Interviewer: The target is the C-terminal B3-like DNA-binding domain-containing protein of the type II restriction endonuclease NgoFVII family, from Pasteurellaceae.

Target sequence: MGQIEQTLLDENGELPQRSGLNWGQRDGREPNQAYIKISSTNYGFFPRDTQFKIITEDGYSFICSIAQENGKAIHTPNDNSEFGRYFREKLGIPLGAPIKTSDLIKYGRTSIHFYKINSNIYKMKF

Starting minibinder: MLYFAAILFKDKKGEEKIRVYALLEDERGSIPAASPPMSIEAFKKVIGPVFSKEEIEEILKKLSEGGGVAMIPVSEELFERIKEVIEEYKQ

Designer: All structures and binding effects here are model predictions, and experiments might show something different.

Interviewer: What does the replacement G29P do? This binder glycine, in strand 3, only grazes target S102 and K106.

Designer: The predicted effect is positive, so this design becomes the parent sequence. P29 rests against both residues and takes over binder R28's backbone hydrogen bond to S102. Binder E25 gains a salt bridge with K106, while D26 loses its hydrogen bond there. Proline's ring probably adds contact surface and stiffens the backbone.

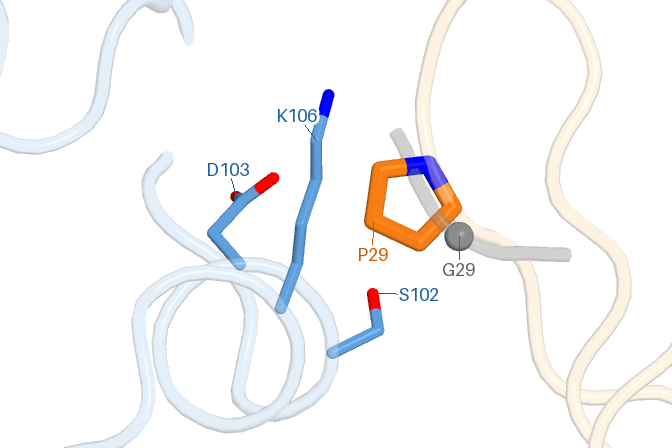
G29P near target S102, D103 and K106, with the old side chain gray, the new one orange and target residues blue. Throughout, dashed lines are the polar contacts of just the one model drawn; the discussion ignores those that don't recur across predictions.

Interviewer: And R28I? This loop arginine touches target I93, hydrogen-bonds to P98's backbone and forms a salt bridge with D103, despite the nearby positive K100.

Designer: It is predicted to be severely damaging. No reliable binding pose emerges, plausibly because isoleucine cannot supply those polar interactions.

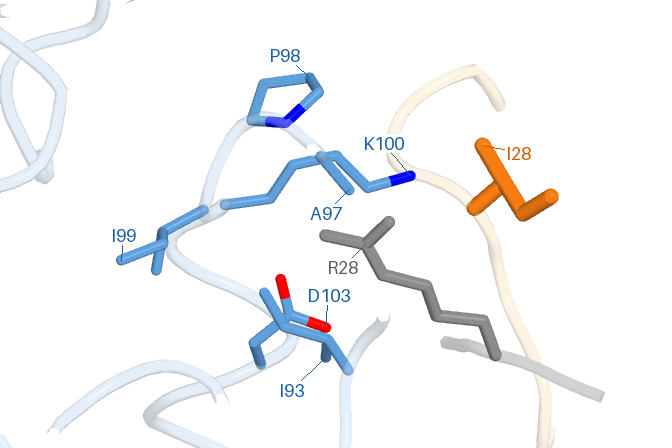
R28I, overlaid on the earlier pose, near target I93, P98, K100 and D103.

Interviewer: What about R28K, which keeps the charge beside target D103?

Designer: It is far inferior by the score. K28 makes no lasting contact, and binder P29 loses its hydrogen bond. Charge alone seems insufficient: arginine's longer reach and broad guanidinium group may be needed to span P98 and D103.

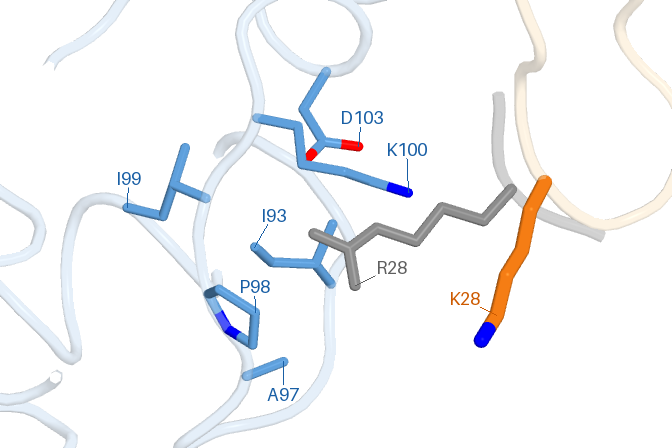
R28K near target I93, P98, K100 and D103.

Interviewer: Next, R28S comes with E27D, where the loop glutamate brushes target K106.

Designer: The predicted effect is strongly negative. D27 has no persistent contact, S28 merely skims K106, and binder E25's salt bridge disappears. Losing arginine is the likely cause, though E27D is not isolated.

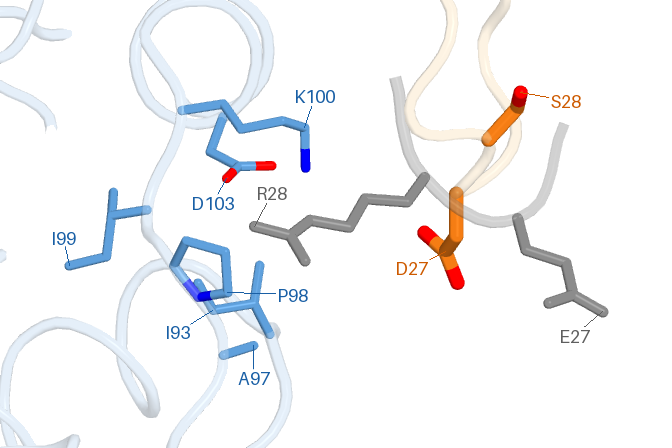
R28S and E27D near target I93, P98 and D103.

Interviewer: How does E25L fare? That strand 2 glutamate lies against target K106 and pairs with its charge.

Designer: It is predicted to be tolerated, without displacing the parent sequence. Leucine still touches K106, but the salt bridge and binder P29's hydrogen bond go, suggesting neither is essential.

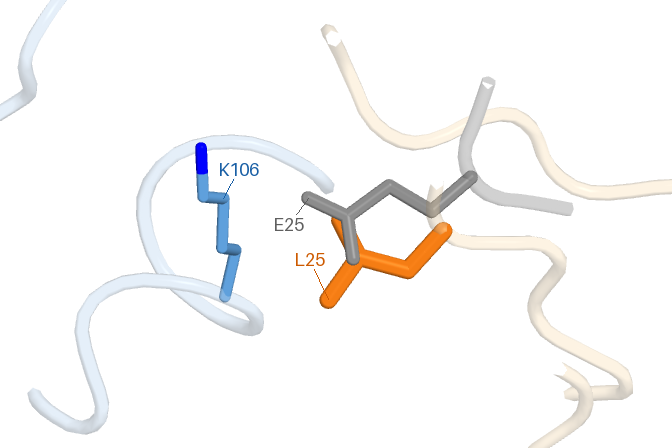
E25L beside target K106.

Interviewer: What of P32I in strand 3 with K53E in helix 2? Neither original residue holds a target contact.

Designer: The pair is superior by the score and enters the parent sequence. Neither new residue engages the target either, so contacts don't explain the gain, and neither replacement can be credited alone.

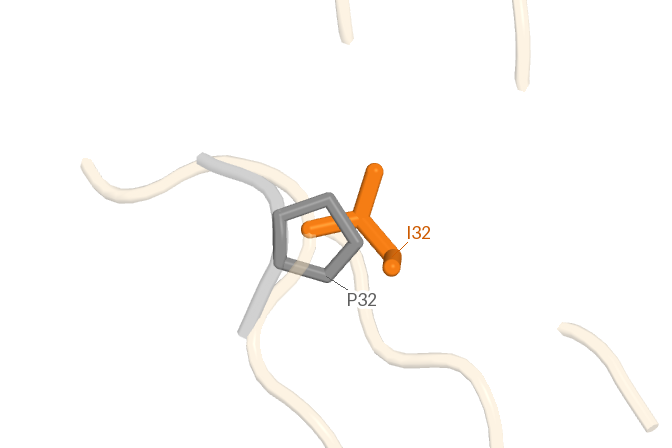
P32I, with no target residue close enough to draw.

Interviewer: Now F9Q with L23V. In strand 1, F9 lies against target E11, N12 and G13, while strand 2's L23 grazes target S102 and I105.

Designer: Together they are predicted to be very damaging. Q9 shifts to touch target L9 and hydrogen-bond with T7, V23 loses contact, and binder R19 loses its salt bridge to target E14. An aromatic face may suit this target loop better, but the shorter valine could also contribute.

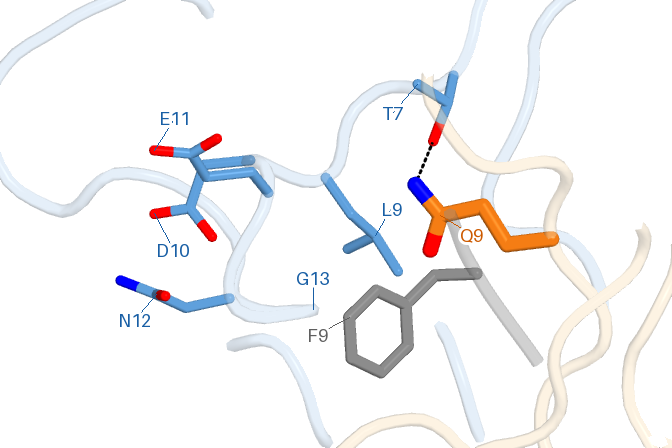
F9Q near target T7, L9, E11, N12 and G13.

Interviewer: What happens with K44R, at a helix 1 position with no regular target contact?

Designer: The predicted effect is neutral, and it is not kept. Arginine preserves the charge and likewise stays off the target.

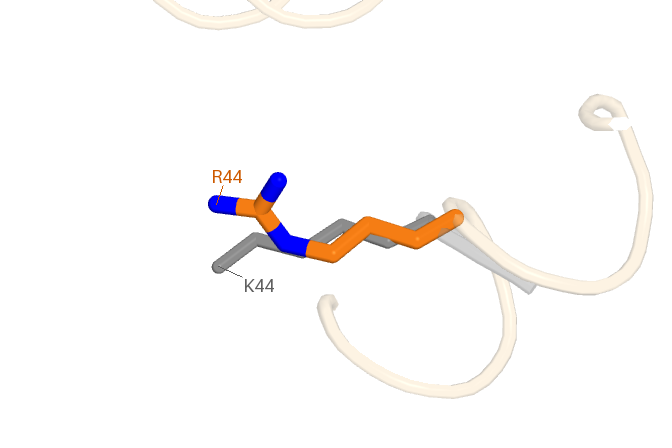
K44R, with no target residue within drawing range.

Interviewer: And S30T, where the strand 3 serine has no stable partner on the target?

Designer: The design is level by the score, so serine stays. Threonine's extra methyl group finds no partner either.

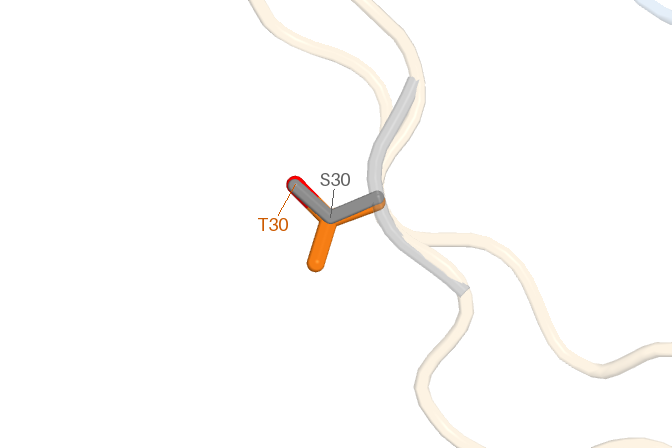
S30T, with no target residue near enough to show.

Interviewer: What does R28V do at the arginine spanning target I93, P98 and D103?

Designer: The predicted effect is sharply negative. V28 holds no contact, presumably being too short and nonpolar to stand in for arginine.

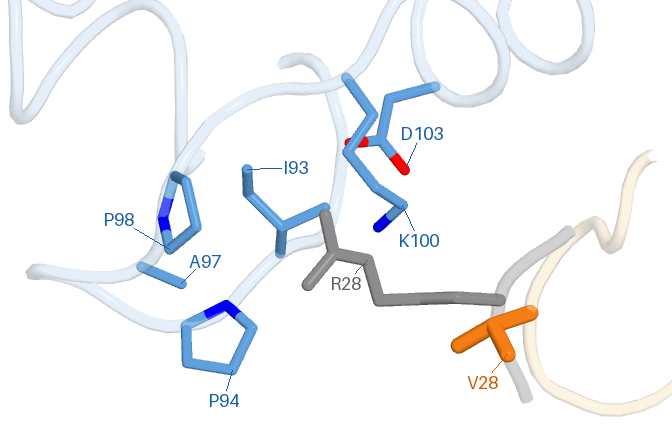
R28V near target I93, P98, K100 and D103.

Interviewer: How about G48S, at a helix 1 glycine that doesn't engage the target?

Designer: It is predicted to be tolerated but is not adopted. Serine also remains outside the interface.

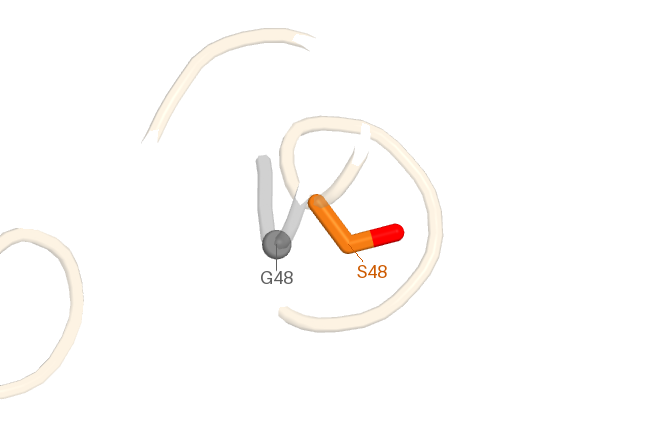
G48S, with no target residue in range.

Interviewer: Consider K12R with R19L. The loop's K12 touches target E11. Strand 2's R19 hydrogen-bonds to target N12's backbone and forms a salt bridge with E14.

Designer: This design is much inferior by the score. R12 gains a salt bridge with E11, but L19 touches only target G13, which binder I7 no longer reaches. The binder may sit less well against this loop, though either replacement could be responsible.

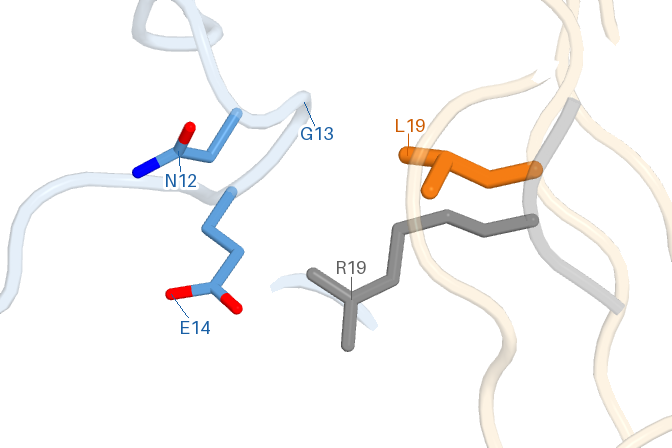
R19L near target N12, G13 and E14.

Interviewer: And R19I alone, at that same partner of target N12 and E14?

Designer: The predicted effect is negligible, and the parent sequence keeps arginine. I19 only skims target N12 and G13. R19's polar bonds therefore look dispensable, and their loss alone probably doesn't explain the previous design.

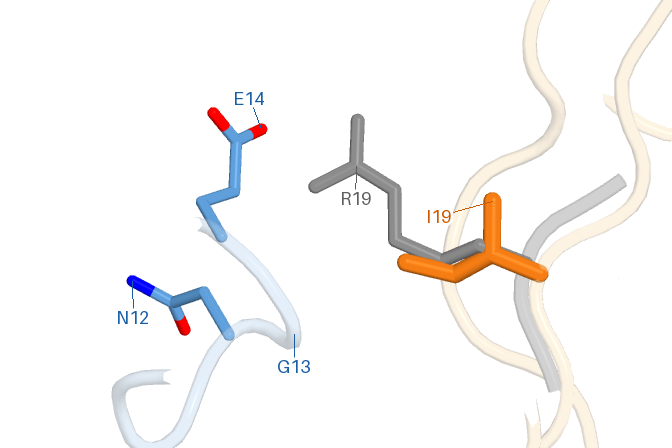
R19I near target N12, G13 and E14.

Interviewer: What about F9H with D11E, both in strand 1? F9 covers target E11 through G13, and binder D11 brushes target E11.

Designer: The combination is predicted to be damaging. H9 retains N12 and G13 but loses target E11, which the new glutamate still just brushes. Binder I7 trades target G13 for T110. Histidine's smaller, more polar ring may fit less well, although its effect is not isolated.

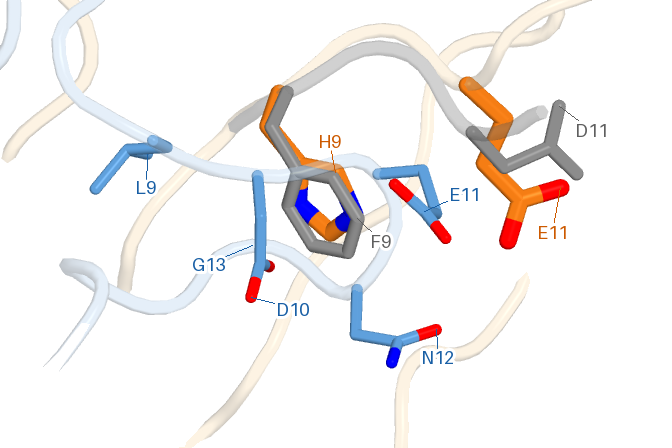
F9H and D11E near target E11, N12 and G13.

Interviewer: How does E27F do? Here the glutamate's backbone hydrogen-bonds to target K106.

Designer: It ties with the parent sequence by the score and is left out. F27 loses that bond and lightly touches target P94 and K106, suggesting a peripheral position.

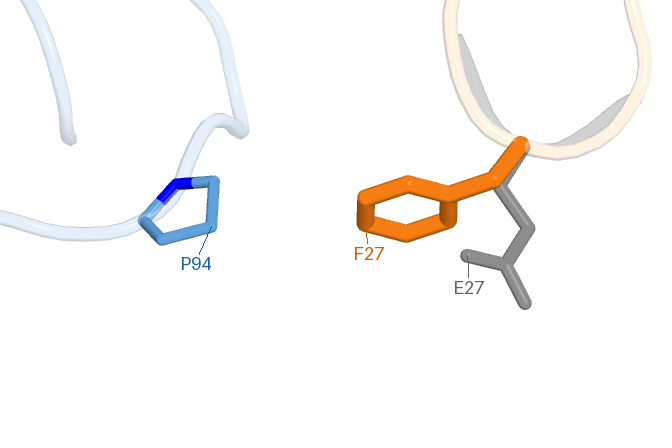
E27F beside target P94.

Interviewer: Take A5G, L23M, A33L and V69A together. A5 in strand 1 grazes target I105, L23 grazes S102 and I105, and A33 in strand 3 has no contact. V69 in strand 4 meets target I105, G108 and R109.

Designer: The set is predicted to be advantageous, and all four join the parent sequence. M23 settles against S102 and I105, while A69 keeps I105 and G108 but releases R109. G5 still grazes I105, and L33 stays clear. Flexible methionine and compact alanine may fit the target helix better, but individual credit is uncertain.

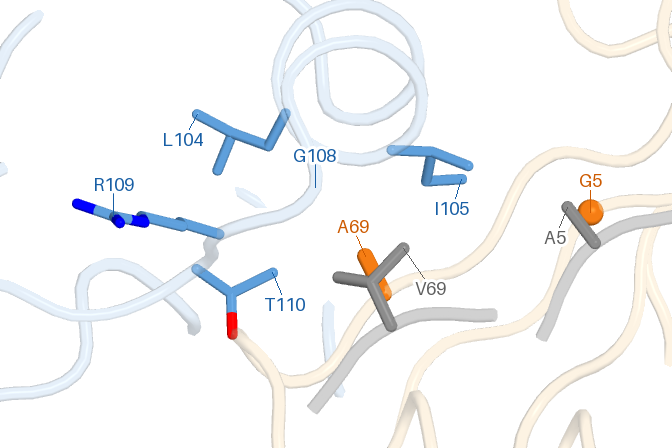
V69A and A5G near target I105, G108 and R109.

Interviewer: Next are P29G, G67N, A69I and M71K. P29 contacts target S102 and K106, and the loop's G67 shares a backbone hydrogen bond with target T110. A69 meets target I105 and G108, and strand 4's M71 meets I105 and K106.

Designer: The predicted effect is heavily negative. G29 keeps only its hydrogen bond to S102. N67 touches target R109 and bonds to G108's backbone instead of T110. I69 extends to R109 and T110, while K71 hardly reaches its partners. Losing proline's ring, or placing a positive charge near I105 and K106, may outweigh the added contacts.

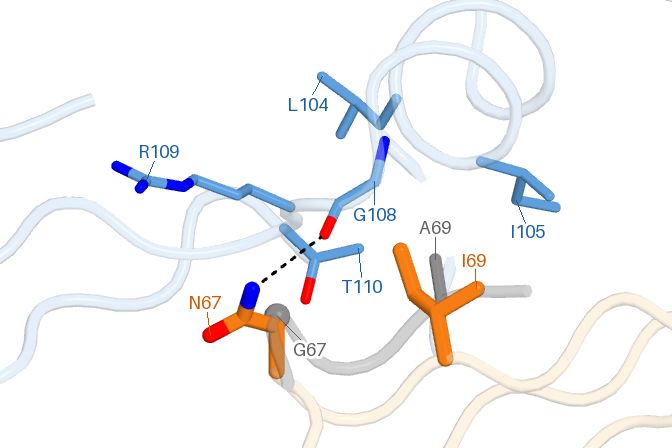
A69I and G67N near target I105, G108, R109 and T110.

Interviewer: What about A6I, F9W, P29V and I31R? Strand 1's A6 grazes target I105, F9 covers target E11 through G13, P29 meets target S102 and K106, and strand 3's I31 touches S102.

Designer: That design is inferior by the score. I6 still grazes I105, and W9 exchanges target E11 for L9. V29 keeps its side-chain contacts but hydrogen-bonds to target K100 instead of S102. R31 leaves S102 for a salt bridge with target E14. New polar bonds may not compensate for altered packing, though no single cause stands out.

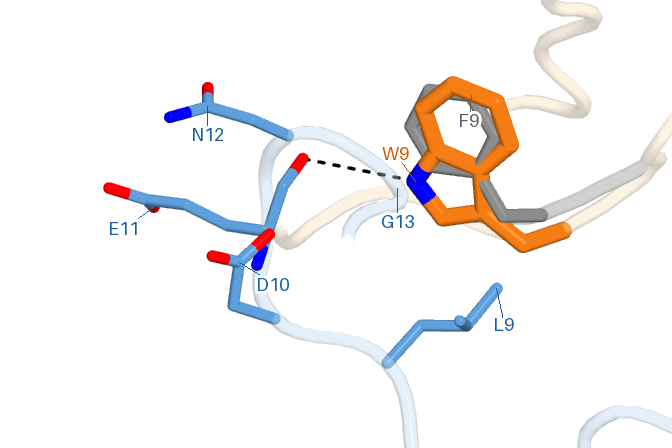
F9W near target L9, E11, N12 and G13.

Interviewer: Which design is best overall?

Designer: The one carrying A5G, L23M, G29P, P32I, A33L, K53E and V69A. It is far superior to the start by the score, with a confidently predicted interface.

Final sequence: MLYFGAILFKDKKGEEKIRVYAMLEDERPSIILASPPMSIEAFKKVIGPVFSEEEIEEILKKLSEGGGAAMIPVSEELFERIKEVIEEYKQ

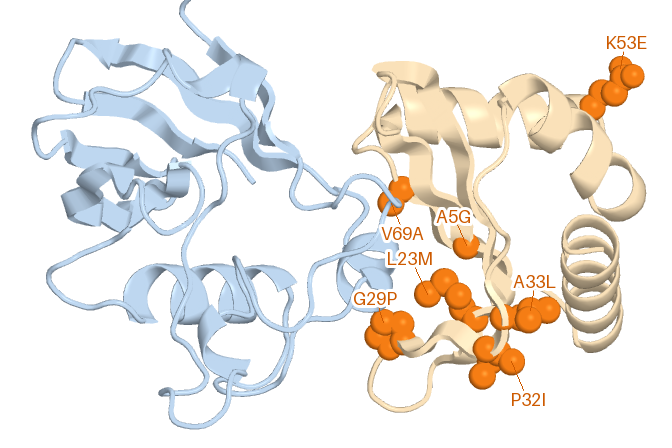
The final complex, with the target pale blue, the binder pale orange and side chains that differ from the start as orange spheres.

Interviewer: What does this target want from a binder?

Designer: The predictions most clearly favor arginine at binder position 28, reaching target I93, P98 and D103. Even lysine is a poor substitute. They also favor P29 against target S102 and K106, and a largely nonpolar surface around target I105, supplied by binder I7, Y21, M23, A69 and M71. With less certainty, since these positions changed only in combinations, they favor F9 against target E11 through G13, I31 beside target S102, and G67 bonding to T110's backbone.

Binder positions 25 and 27 accept the hydrophobic residues tried, and position 19 accepts isoleucine. The predictions argue against replacing R28, and more tentatively against polar residues at binder positions 9 and 71 or giving up close packing for extra salt bridges.